Nanobody mutations against a Paenibacillus response regulator

Target, a response regulator from Paenibacillus (possibly a single domain): MLVLKKKLLIVDDQYAIRKLLEEMFRSEDYETFEACNGEQALQLLDQEAPDLVLLDMKMPGLSGLELIDMIGQRERKTIVVVITAYKELELVQRTNQFEPTMEFAKPFDIYEVKDAVRDLLHMDAVVI

Starting nanobody, numbered sequentially along the chain: EVQLVESGGGLVQAGGSLRLSCVASGIGASVNNLAWYRQPPGNERDWVATIVGDKIYYADSVKGRFTVSRDNAKNTLYLQMNSLEPEDTATYYCWDFVKNIWGQGTLVTVSS

All structures and outcomes here are computed predictions rather than measurements, and real binding may differ.

Step 1. Binder Ser30, in CDR1, has no lasting contact with the target. If the starting design, the first incumbent, acquires p.Ser30Asn, which way does binding move? Result: Downward, by prediction. The variant cannot be placed reliably on the target, and the contacts do not explain why.

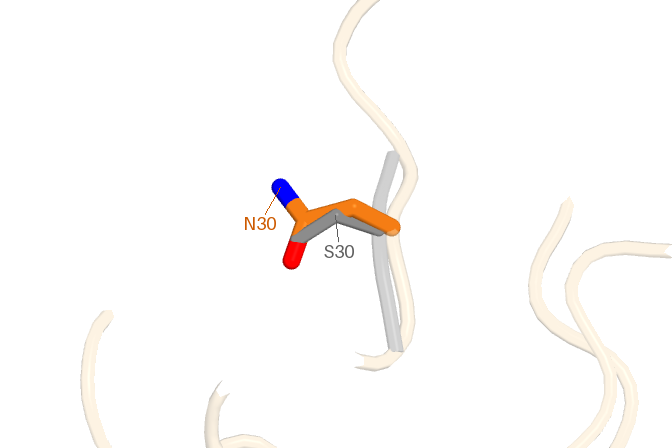
Close-up of p.Ser30Asn, with the old side chain gray and the new one orange; target residues, blue when shown, are too distant to appear. Only one of the repeated predictions is pictured each time, with dashes for its possible hydrogen bonds; the text counts only contacts that most of the models share.

Step 2. In CDR2, binder Tyr57 rests against target Met102 and Ala116 and hydrogen-bonds to Asp119. Is p.Tyr57Met predicted to strengthen or weaken binding? Result: It is predicted to weaken it greatly, and no dependable binding arrangement emerges. Methionine is hydrophobic but lacks the ring and hydroxyl, which probably let tyrosine serve a nonpolar patch and an acidic neighbor at once.

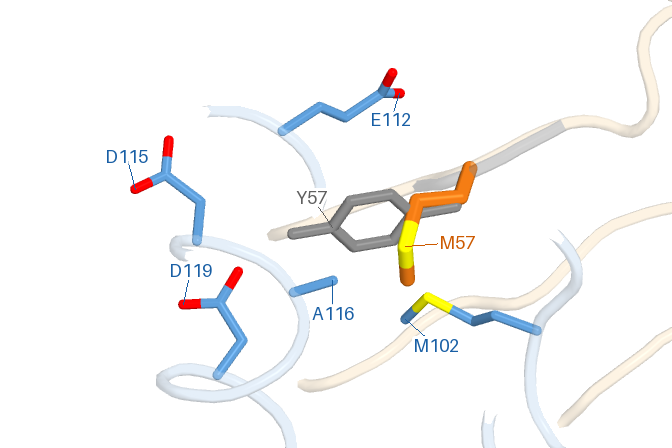
The p.Tyr57Met variant laid onto the earlier pose, near target Met102, Ala116 and Asp119.

Step 3. Binder Val98, in CDR3, leans on target Met123. Would ordering p.Val98Phe give me a better binder than I have now? Result: No, the prediction is a roughly equivalent one, so the incumbent stays. The nanobody docks differently, with its Phe98 against target Gln40 and Gln43. The tie therefore does not show that a ring fits the original site.

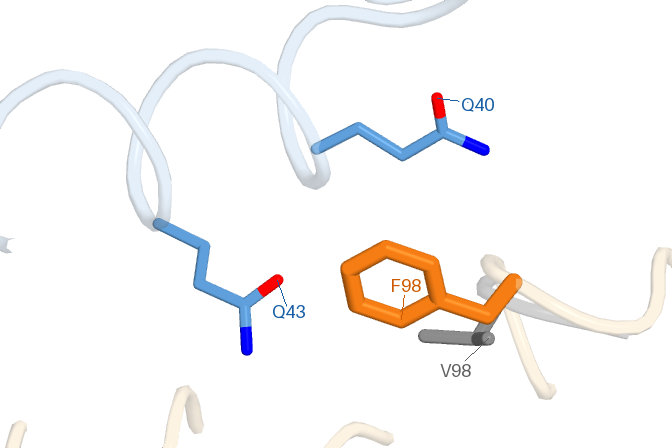
The p.Val98Phe mutation beside target Gln40 and Gln43, with the old binder laid onto the new pose.

Step 4. Suppose someone swaps in p.Val98Gly, removing the binder side chain that meets target Met123. Is that an upgrade? Result: No, it is a large predicted downgrade, and the model finds no convincing placement. Glycine offers methionine little to pack against and may also loosen CDR3.

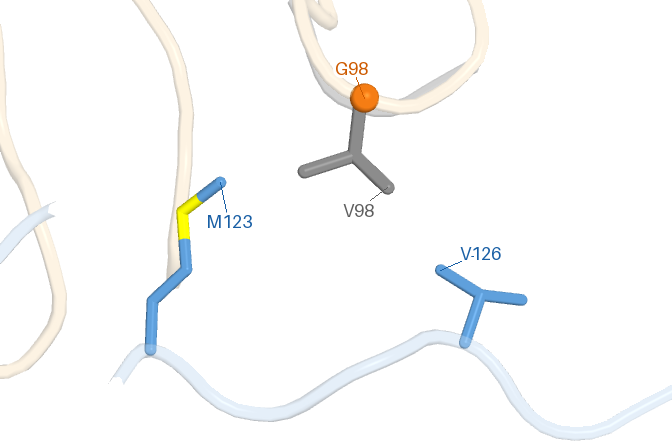
The p.Val98Gly variant overlaid on the earlier pose, with target Met123 and Val126.

Step 5. Binder Lys99, in CDR3, makes no consistent target contact. Would the p.Lys99Trp variant outcompete the incumbent? Result: No, it is expected to lose. Its position on the target is uncertain, so contacts give no explanation, though a bulky indole may be hard to accommodate in this part of the loop.

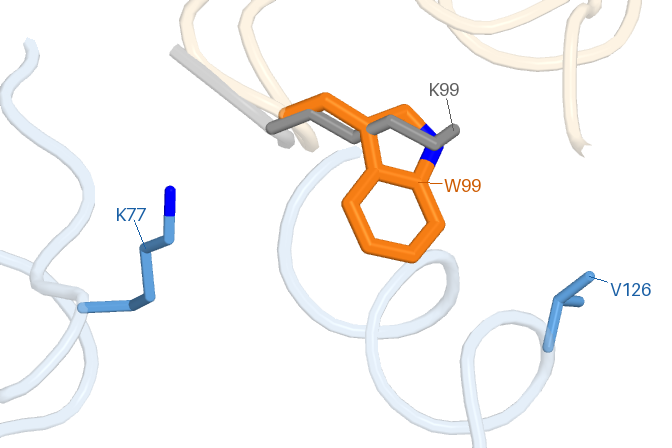
Close-up of p.Lys99Trp with target Lys77 and Val126.

Step 6. The incumbent still sets its Val98 against target Met123. If it acquires p.Val98Tyr, in which direction does binding go? Result: Sharply downward, the model predicts, with no trustworthy pose. Since neither glycine nor either aromatic residue reliably preserves the original docking, valine's compact, branched shape probably suits this spot.

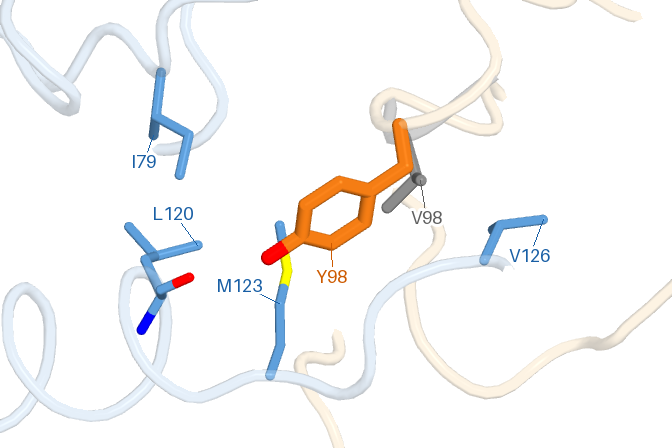
The p.Val98Tyr variant laid onto the earlier pose, among target Ile79, Leu120, Met123 and Val126.

Step 7. Binder Phe97, in CDR3, nestles against target Thr101, Leu120 and Met123. Should p.Phe97Lys strengthen or weaken binding? Result: Predicted binding is much weaker, and the variant has no well-defined placement. A likely reason is that burying a charge against this largely nonpolar patch costs hydration without supplying an acidic partner.

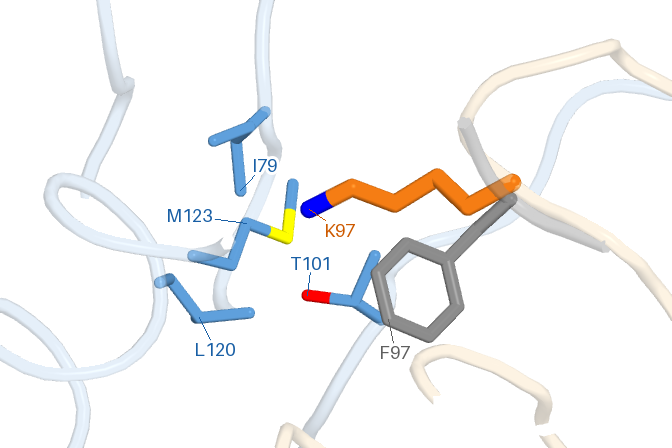
The p.Phe97Lys variant overlaid on the earlier pose, with target Ile79, Thr101, Leu120 and Met123.

Step 8. Binder Ile56, in CDR2, has no steady hold on the target. Would ordering p.Ile56Val get me a better binder? Result: Yes, a better one by prediction, and it becomes the incumbent. Val56 makes no regular contact either, but neighboring binder Lys55 gains a salt bridge to target Asp115. Binder Trp95 loses its packing with target Phe98 and Thr101, as does binder Trp102 with target Gln97. The benefit seems indirect, perhaps from a small change in how CDR2 sits.

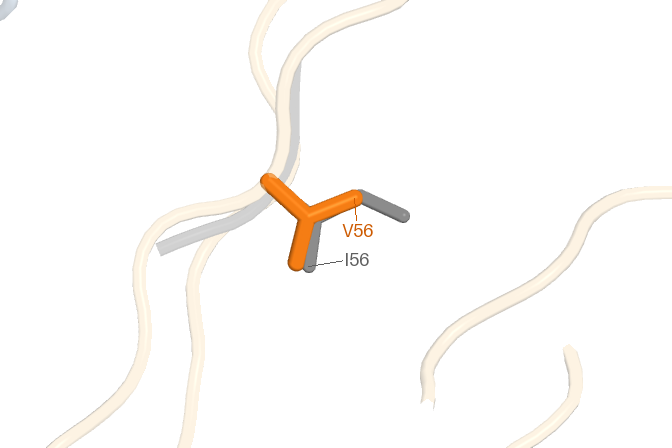
Close-up of p.Ile56Val, with no target residue near enough to draw.

Step 9. Suppose p.Lys99Ser is added alongside Val56, replacing a binder lysine that has no stable target partner. Would that be an upgrade? Result: Yes, a predicted upgrade, and the new incumbent carries both mutations. Ser99 only grazes target Lys77. Binder Trp102 regains its packing with target Gln97, while binder Arg45 loses a hydrogen bond to the backbone of target Asn96. A small, neutral residue may avoid both charge repulsion near target Lys77 and the crowding tryptophan could cause.

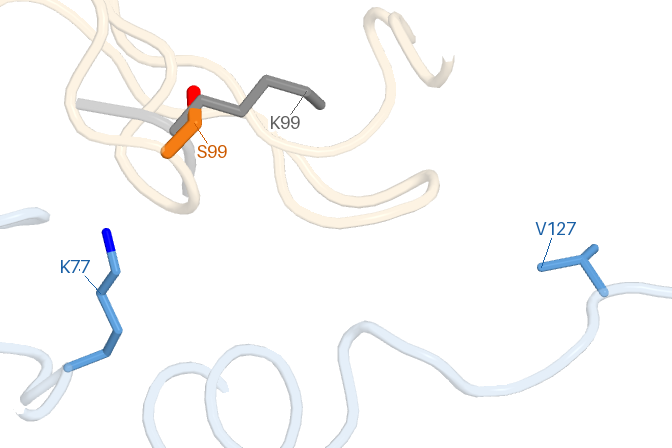
Close-up of p.Lys99Ser with target Lys77 and Val127.

Step 10. The ring of binder Phe97 spans target Thr101, Leu120 and Met123. Would a p.Phe97Met variant outcompete the incumbent? Result: No, it is predicted to lose by a wide margin. Met97 reaches target Thr101 and Met123 but not Leu120, and binder Trp95 regains contact with target Thr101. Hydrophobicity alone seems insufficient here, and the breadth of the ring probably matters.

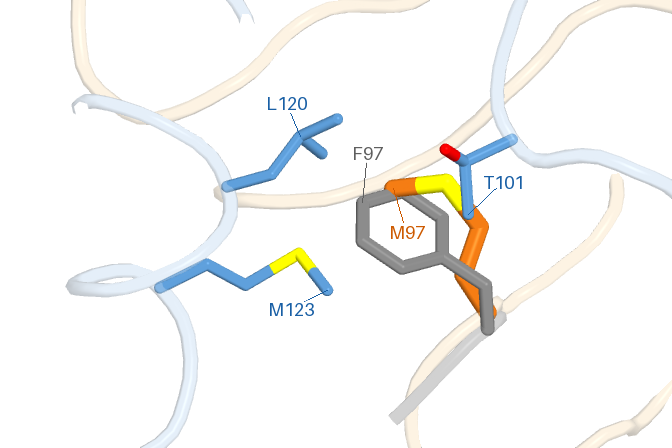
The p.Phe97Met mutation beside target Thr101, Leu120 and Met123.

Step 11. If the incumbent instead acquires p.Phe97Gly, removing the side chain that covers target Thr101, Leu120 and Met123, where does binding move? Result: Far downward, according to the prediction. Gly97 has no sustained contact, and binder Val98 also lets go of target Met123. New interactions appear, a salt bridge from binder Lys63 to target Glu112 and packing of binder Asn100 against target Phe98, but they apparently cannot replace the hydrophobic anchor.

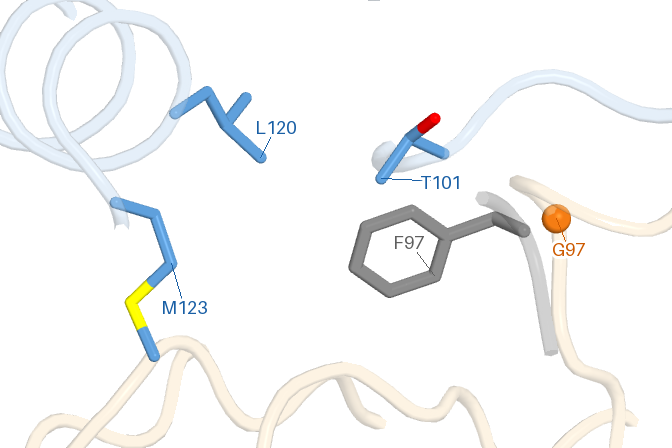
Close-up of p.Phe97Gly with target Thr101, Leu120 and Met123.

Step 12. Binder Trp95, in CDR3, lies along target loop residues Phe98, Glu99 and Pro100. Is p.Trp95His expected to strengthen or weaken binding? Result: It is expected to weaken it substantially. His95 keeps no steady contact, although binder Lys63 gains a salt bridge to target Glu112. The smaller, more polar ring probably cannot cover the loop as the indole does.

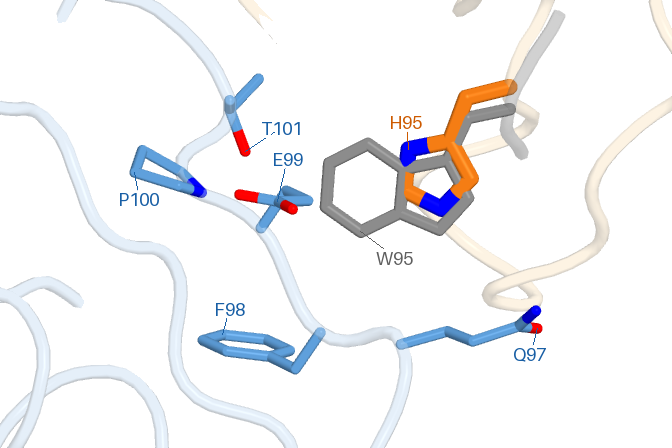
The p.Trp95His mutation beside target Gln97, Phe98, Glu99, Pro100 and Thr101.

Step 13. Binder Asn33, in CDR1, sits against target Met123. Would I get a better binder by ordering p.Asn33Gly? Result: No, it is modelled as about equivalent and is not carried forward. Gly33 just brushes target Met123, which suggests that the asparagine's packing contributes little.

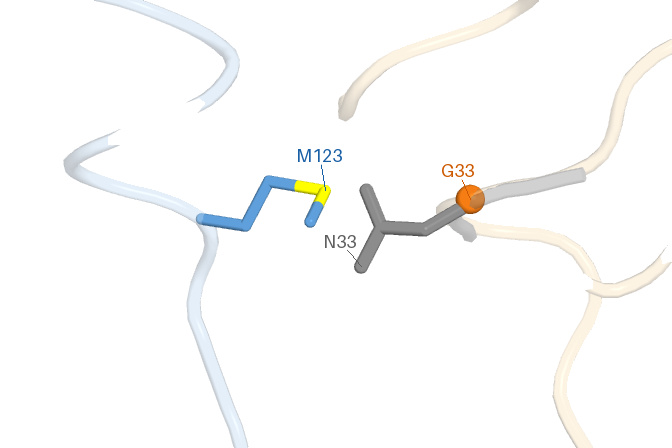
Close-up of p.Asn33Gly with target Met123.

Step 14. Binder Tyr57 now contacts target Met102, Glu112 and Ala116, and hydrogen-bonds to Asp119 and the Ala116 backbone. Suppose someone substitutes p.Tyr57Arg. Is that an upgrade? Result: No, it is a steep computed downgrade, with no credible docking. Arginine might seem a match for the nearby acidic residues, but it probably cannot reproduce tyrosine's combination of flat packing and precisely placed hydrogen bonds.

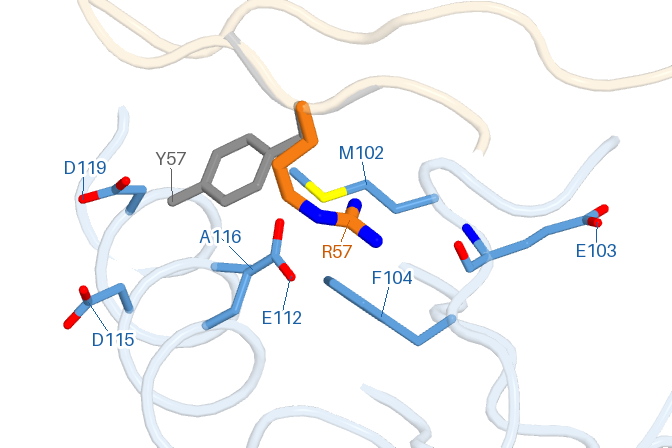
The p.Tyr57Arg variant laid onto the earlier pose, near target Met102, Glu112, Asp115, Ala116 and Asp119.

Step 15. In CDR2, binder Thr50 hydrogen-bonds to the backbone of target Thr101 and touches Met102. Would p.Thr50Arg beat the incumbent in competition for the target? Result: No, it is predicted to fall far behind, and the model cannot settle on a complex. A long, charged side chain probably lacks room where threonine approaches the target backbone so closely.

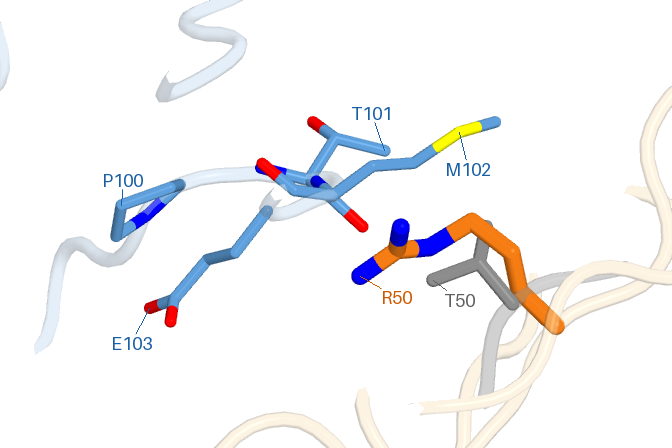
The p.Thr50Arg variant overlaid on the earlier pose, with target Pro100, Thr101, Met102 and Glu103.

Step 16. Binder Tyr57 bridges target Met102 and the helix bearing Glu112, Ala116 and Asp119. If the incumbent takes on p.Tyr57Trp, which way does binding shift? Result: Strongly downward in the prediction, with no reliable binding geometry. Aromatic character is apparently not enough, since the indole is larger and lacks tyrosine's hydroxyl.

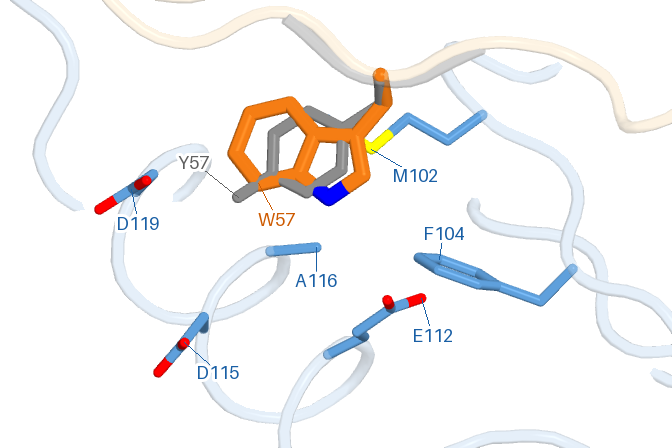
Close-up of p.Tyr57Trp with target Met102, Phe104, Glu112, Ala116 and Asp119.

The best design overall combines p.Ile56Val and p.Lys99Ser: EVQLVESGGGLVQAGGSLRLSCVASGIGASVNNLAWYRQPPGNERDWVATIVGDKVYYADSVKGRFTVSRDNAKNTLYLQMNSLEPEDTATYYCWDFVSNIWGQGTLVTVSS

It is predicted to bind far better than the starting nanobody, and its interface is modelled with moderate confidence.

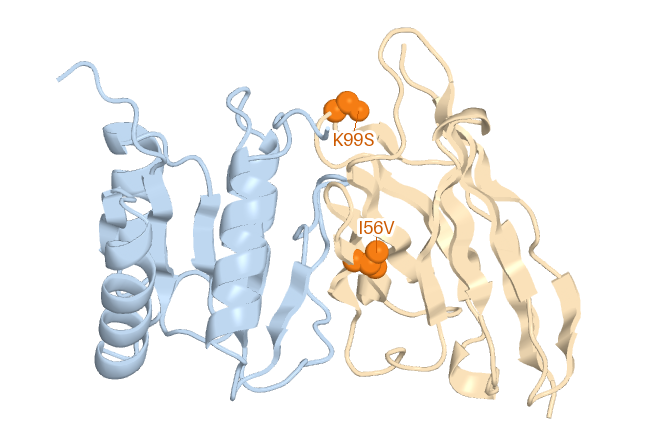
The whole final complex, with the target pale blue, the binder pale orange, and the side chains changed by p.Ile56Val and p.Lys99Ser as orange spheres.

What does this target want from a binder? The predictions favor three specific aromatic residues: Tyr57 to pack on target Met102 and hydrogen-bond to the adjacent helix, Trp95 to cover the target loop from Phe98 to Pro100, and Phe97 to span target Thr101, Leu120 and Met123. They also favor compact binder side chains nearby, with Thr50 bonding to the target backbone and Val98 meeting target Met123. The binder's framework contributes through Tyr37, Trp47 and Trp102, which hydrogen-bond to the target backbone, and Asp46, which pairs with target Lys87, though no step tests these positions.

The predicted gains come from smaller residues beside the main contacts, valine at binder position 56 and serine at 99, while position 33 tolerates glycine without benefit. The predictions argue against long, positively charged residues at binder positions 50, 57 and 97, glycine at 97 or 98, large rings at 98 or 99, and asparagine at 30. Even the chemically similar replacements tried for the three aromatic anchors are strongly disfavored.